Reshaping a nanobody against a Lactobacillus DUF2922 protein

A lysine projects from a helix at this site, a long charged side chain among mostly hydrophobic neighbours. It belongs to the target, a DUF2922 domain-containing protein from Lactobacillus, of which this sequence may be just one domain. The binder was a nanobody. Nothing was measured in a laboratory: the structures were predicted, and every effect was judged from the computed interface.

Target: MAETTKALKLTFTNSEGKKSSLTLSKVAKDLTPEIIGQAMEKISQANVFNKEGKDLYISPQGAVYIERTVTDAYTNPEAKDDKQD

Starting nanobody: EVQLQASGGGLVQAGGSLRLSCAASGRTSSIFSMAWFRQAPGKEREFVTAINGIFDTISYTDSVKGRFTISRDNAKNTVYLEMNSLKPEDTAVYYCATDGGKIVSDLDDESEYNYWGQGTQVTVSS

Co-folded model of the target and the binder:
Amino acid sequence: MAETTKALKLTFTNSEGKKSSLTLSKVAKDLTPEIIGQAMEKISQANVFNKEGKDLYISPQGAVYIERTVTDAYTNPEAKDDKQD
Amino acid sequence: EVQLQASGGGLVQAGGSLRLSCAASGRTSSIFSMAWFRQAPGKEREFVTAINGIFDTISYTDSVKGRFTISRDNAKNTVYLEMNSLKPEDTAVYYCATDGGKIVSDLDDESEYNYWGQGTQVTVSS
């Protein structure tokens, strides 16, 4: 059994000129480049995200969707199903 | 450092309407998403609706679709919940919440919201 998830990774340049990324795990799968670009501009223009003296999301660089597939390889037949998410 | 003030609750007959307000103050430029949750007596708090201000999308829990409408006035940093066709099972304390300094990915997950109002009571009599 395989389960596939799709997350959106937004990459910015931070105030030190290095890359800083934000991954959103529960977003729509088919956002357009225009919608994503507008979202990144909102984040950078707000400029309210600071960590350890650096502003994290100064300038949008790009975004990628990351697909992750988890395939069951073994399940202990004596194990019980734990809590669902 | 965001403060939320929820208001507009009250007692209403089944089939009636109410409008809730949630006004934000403090560091409001860090707010992108705002949500309503509710907690009925003896039950766990549950998601009602949210606006995702990053992507400009709205989500509703199934039990309120078509009856509740969320809206936002960005100039006043206020979100509203118009509640129509109210049922006794809508009786709850309604809490507003916001992301403040964090970006919400999962709108219906209460752990994603940093700041919460104290709530406003809605009571729907039969």

Numbering runs sequentially along each chain, without an antibody scheme, and all mutations are in the binder. At the start, CDR2 set Ile54 and Phe55 against hydrophobic target residues, and its Asp56 formed a salt bridge with that lysine, Lys42. Phe32 of CDR1 and Ile103 of CDR3 both lay on the target's Phe49, while Ser105 and Asp106 of CDR3 met a target loop around Lys26. The starting nanobody served as the initial running best.

F55L was predicted to impair binding. The binder's Phe55 had rested against the target's Leu8, Leu24, Val27, Leu31 and Ala39, and with leucine the complex could not be placed reliably. Leucine is hydrophobic too, but probably too small to fill the same space.

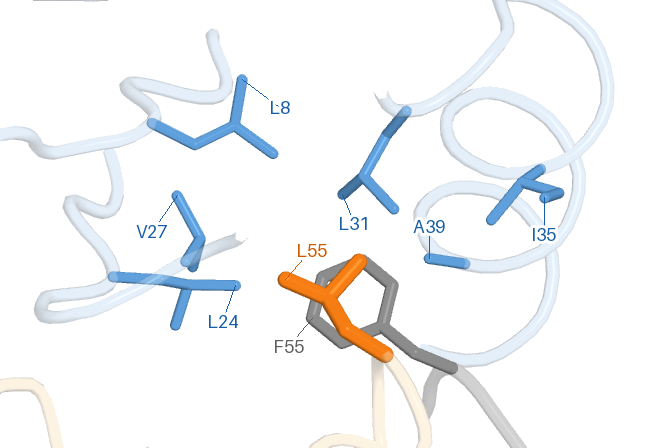
F55L near the target's Leu8, Leu24, Val27, Leu31 and Ala39, with the old side chain gray, the new one orange and target residues blue. Throughout, dashed lines are the polar contacts of just the one model drawn; the discussion ignores those that don't recur across predictions.

D108G came out level with the running best in the prediction. Neither residue kept in touch with the target at this CDR3 position. The binder's Arg27 lost its contact with the target's Val48, at no apparent cost.

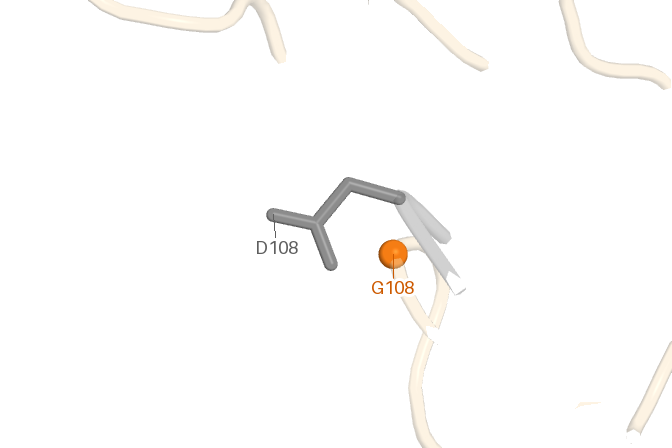
D108G, with no target residue near enough to draw.

S30N left predicted binding about the same. Asparagine lay against the target's Val48 as serine had, one small polar residue standing in for another, and the binder's Arg27 again let go of Val48.

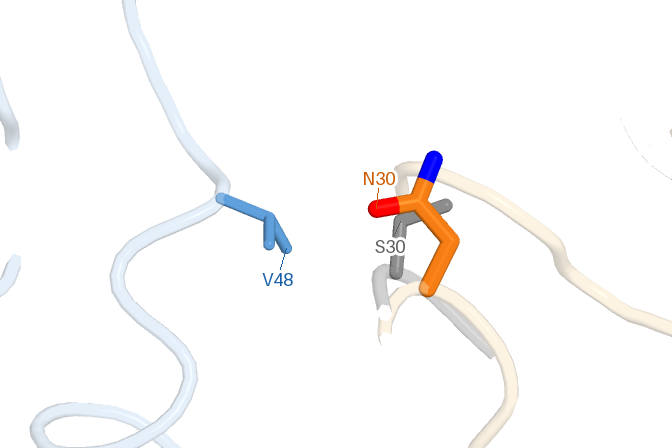
S30N beside the target's Val48.

With S105G, the prediction hardly moved. Ser105 had contacted the target's Leu24 and hydrogen-bonded to the backbone of Ser25 and Lys26, whereas glycine only grazed that stretch. The binder's Ile103 picked up Leu24, perhaps compensating.

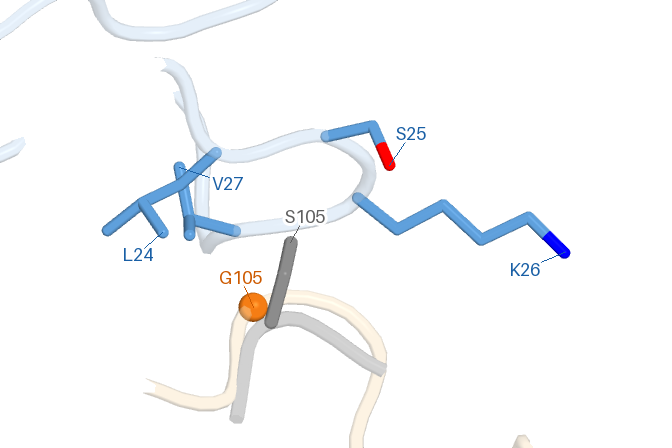
S105G alongside the target's Leu24, Ser25, Lys26 and Val27.

R27P came out neither ahead nor behind in the prediction. Proline gave up the arginine's contact with the target's Val48, and the binder's Ile54 gained a backbone hydrogen bond to Lys42. The Val48 contact looked dispensable, and none of the variants so far was kept.

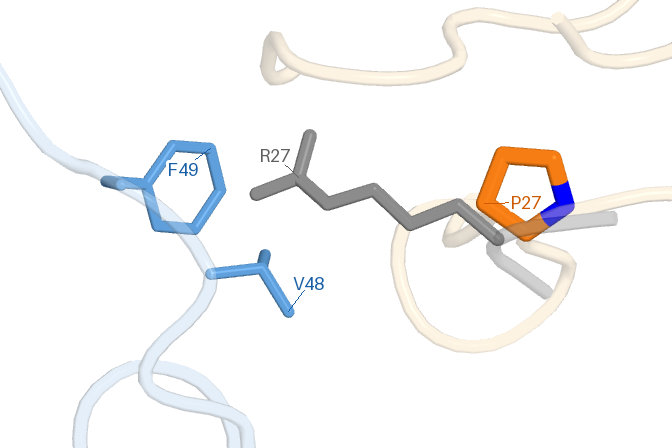
R27P near the target's Val48 and Phe49.

S29N/F55Y/D106N fell behind in the prediction, and yielded no trustworthy pose. The binder's Ser29 had only brushed the target, but Asp106 had paired with the target's Lys26, a salt bridge that asparagine cannot make. Tyrosine also brought a hydroxyl to the hydrophobic seat of Phe55. Either could have mattered, and the variant did not separate them.

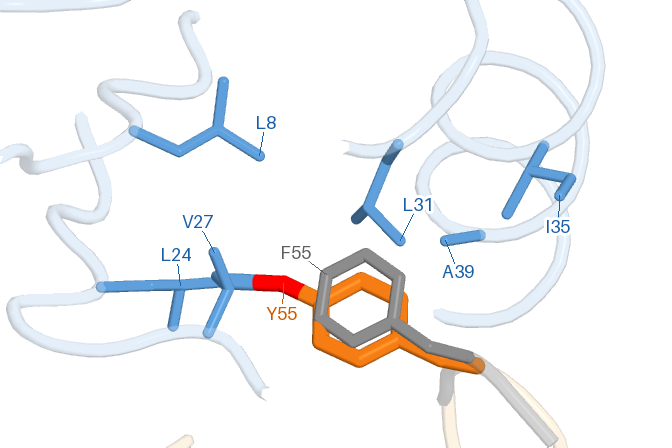
F55Y among the target's Leu8, Leu24, Val27, Leu31, Ile35 and Ala39.

I31T/T57V/S105D was predicted to improve binding and became the running best. Binder positions 31 and 57 had made no lasting contact; now Thr31 met the target's Lys42, Ala46 and Phe49, and Val57 met its Val27. Asp105 retained the serine's interactions and added hydrogen bonds to the target's Ser25 side chain and Val27 backbone, including one from its own backbone. A carboxylate is well suited to accepting bonds from a loop's backbone amides, but all three mutations added contacts, so none could be given sole credit.

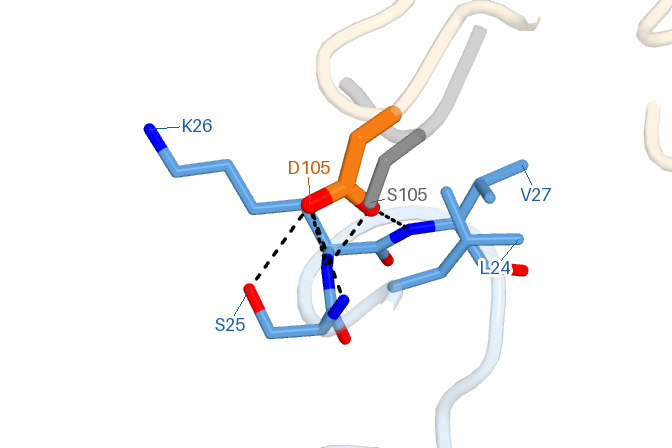
S105D against the target's Leu24, Ser25, Lys26 and Val27.

R27L/D56E/D105A came out far behind in the prediction, with no dependable placement. Leucine could not reproduce the hydrogen bond that the binder's Arg27 by then made to the target's Val48 backbone. Glutamate lengthened the salt-bridge partner of the target's Lys42, and alanine removed the carboxylate at 105. Their shares of the loss remained unknown.

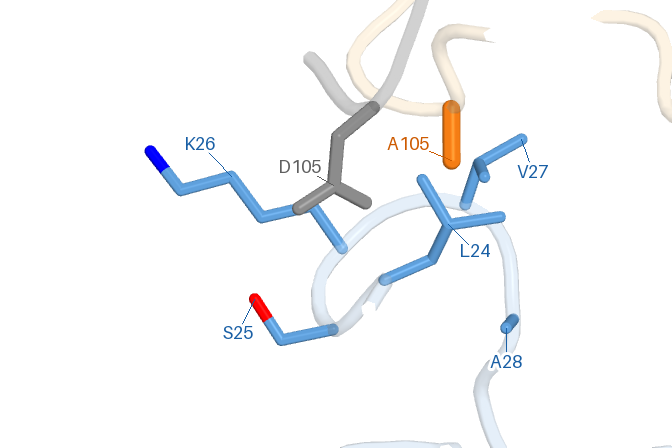
D105A, laid onto the earlier design's pose, by target residues Leu24 to Ala28.

G53W came out ahead in the prediction and was carried forward. Tryptophan kept glycine's backbone hydrogen bond to the target's Lys42, and its ring found no steady target partner. Elsewhere, the binder's Phe32 gained the target's Ala46 and Phe49, and Ile54 gained a backbone bond to Lys42, while binder residues 27, 29 and 30 lost contacts. The benefit may have been indirect, through the way the loops settled.

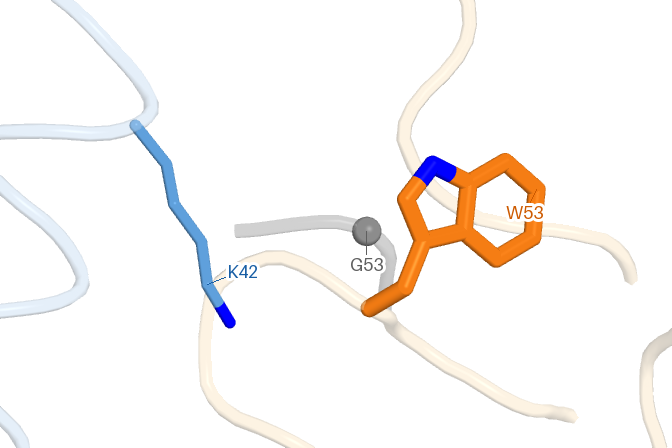
G53W next to the target's Lys42.

I54H was predicted to impair binding severely. Isoleucine had fitted against Ala39, Lys42 and Ile43 on the target's helix, whereas histidine touched only Lys42. The backbone hydrogen bond disappeared, as did the salt bridge from the binder's Asp56. A flat, polar ring seemed a poor match for this aliphatic surface.

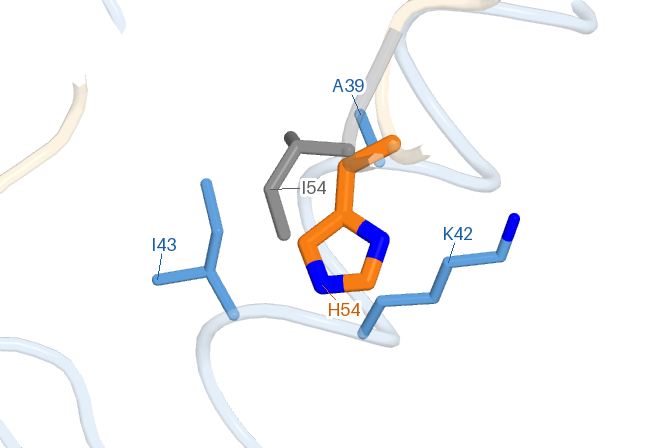
I54H facing the target's Ala39, Lys42 and Ile43.

For F32W/G101P/D105T, predicted binding was much poorer, and no convincing pose emerged. Tryptophan enlarged the ring that had sat on the target's Ala46, Val48 and Phe49. Proline constrained a CDR3 position that had just skimmed Phe49, and threonine replaced the carboxylate at 105. Any of these might have been responsible.

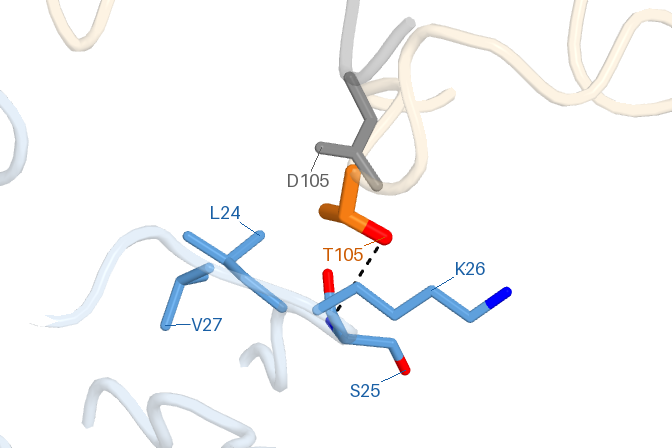
D105T, from the triple variant, with the target's Leu24, Ser25, Lys26 and Val27.

D105T alone also landed far behind in the prediction. Threonine touched the target's Leu24 and Val27, but of the aspartate's hydrogen bonds it retained only the one to the Ser25 backbone. The binder's Leu107 lost Val27, and Phe55 traded the target's Ala28 for Leu8. This mutation could therefore have accounted for the preceding result by itself.

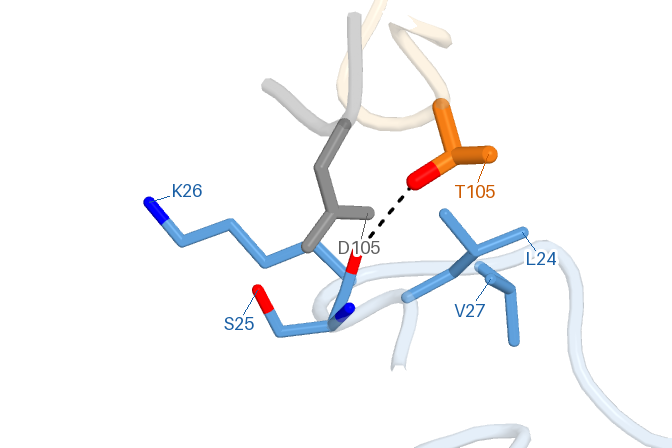
D105T, as a single mutation, beside target residues Leu24 to Val27.

F55R was predicted to impair binding sharply. Phenylalanine had been nestled against the target's Leu24, Val27, Ala28, Leu31 and Ala39; with arginine, the binder's position became uncertain. Burying a charge there would be costly, and together with the leucine result this suggested a need for both bulk and hydrophobicity.

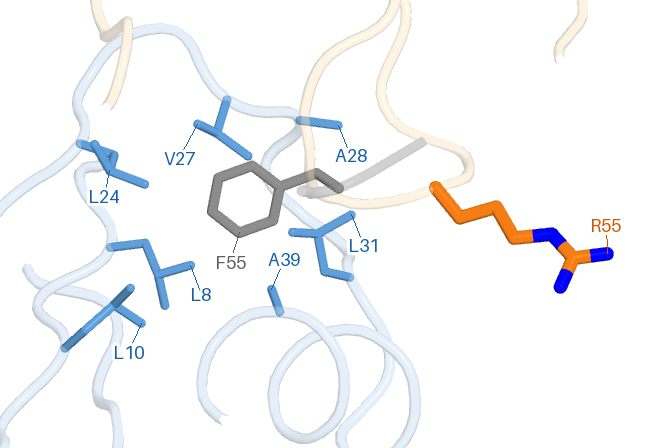
F55R among the target's Leu8, Leu10, Leu24, Val27, Ala28, Leu31 and Ala39.

D105E put the design far behind in the prediction. Glutamate still bonded to the backbone of the target's Ser25 and Lys26, but lost the bonds to Val27 and the Ser25 side chain. The binder's Phe55 and Leu107 slipped off Ala28 and Val27, respectively. The charge was unchanged, so the extra methylene probably spoiled the fit.

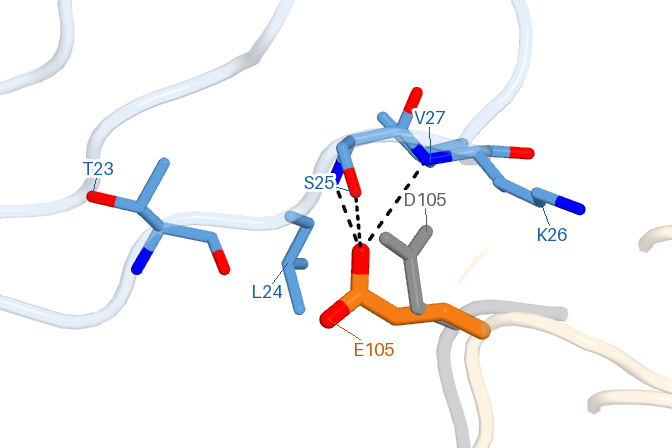
D105E along target residues Thr23 to Val27.

D99S/G101D/D105S brought a large predicted loss of binding. Binder position 99 stayed clear of the target, and 101 still only grazed its Phe49. Serine at 105 kept the backbone pairing with the target's Val27 but none of the other hydrogen bonds, and the binder's Ile54 lost its bond to Lys42. The contacts pointed toward position 105, without excluding the other mutations.

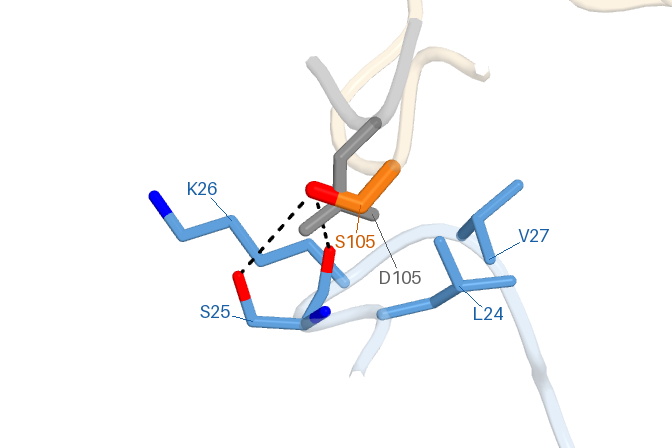
D105S near the target's Leu24, Ser25, Lys26 and Val27.

G101D/V104G/D105G trailed far behind in the prediction and had no reliable pose. The binder's Gly101 and Val104 had made only glancing contacts, but the variant removed the Asp105 side chain and placed adjacent glycines in CDR3, which may have loosened it. Glycine at 105 had been tolerated earlier, though it then replaced serine, which had fewer bonds to lose.

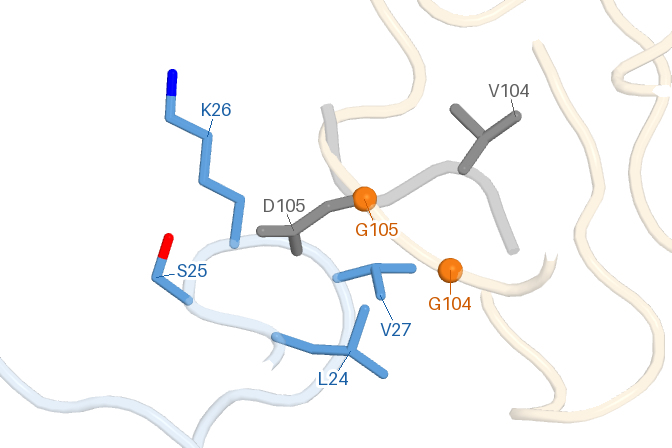
V104G/D105G, laid onto the earlier design's pose, by target residues Leu24 to Val27.

N52D was predicted to improve binding, and was kept. Asparagine had only brushed the target's Val27, whereas aspartate settled against it, and the binder's Phe55 gained the target's Leu10. No new salt bridge appeared, so the contacts do not explain why a charge helped; a small adjustment of CDR2 is one possibility.

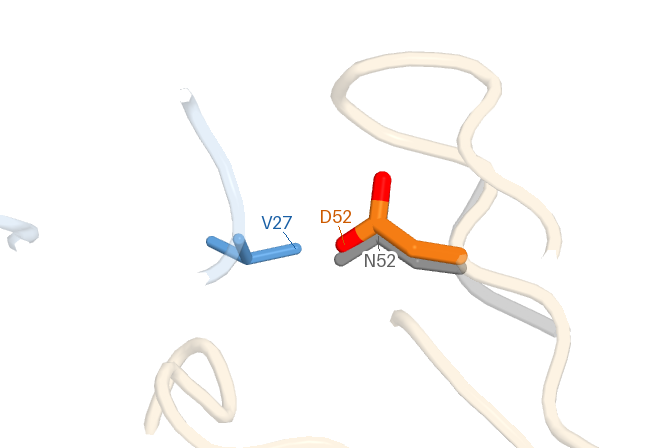
N52D beside the target's Val27.

That variant was the best overall. Carrying I31T/N52D/G53W/T57V/S105D, it came out far ahead of the starting nanobody in the prediction, with a confidently modelled interface.

Final nanobody: EVQLQASGGGLVQAGGSLRLSCAASGRTSSTFSMAWFRQAPGKEREFVTAIDWIFDVISYTDSVKGRFTISRDNAKNTVYLEMNSLKPEDTAVYYCATDGGKIVDDLDDESEYNYWGQGTQVTVSS

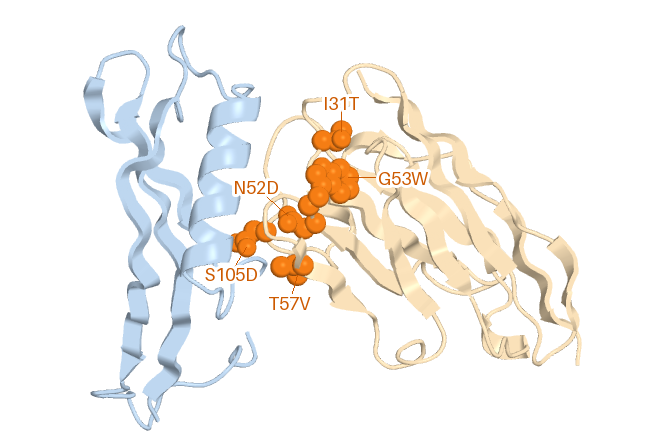
The whole final complex, with the target pale blue, the binder pale orange and side chains that differ from the start as orange spheres.

For this target, the predictions favored a hydrophobic CDR2 anchor flanked by precisely placed acids. Binder position 55 suited phenylalanine, against the target's Leu10, Leu24, Val27, Ala28, Leu31 and Ala39, and position 54 suited isoleucine, against Ala39 and Ile43. Position 105 called for aspartate, whose short reach appeared to match the target loop from Ser25 to Val27. Trp53 and Asp52 each helped, possibly indirectly. The binder's Asp56 and Asp106 paired with the target's Lys42 and Lys26, Phe32 and Ile103 covered its Phe49, and Val57 and Leu107 lay on its Val27, though none of these was tested alone. Binder positions 27, 30 and 108 tolerated the single changes tried. The predictions argued against a smaller or charged side chain at 55, a polar ring at 54, and giving up the aspartate at 105, even for glutamate.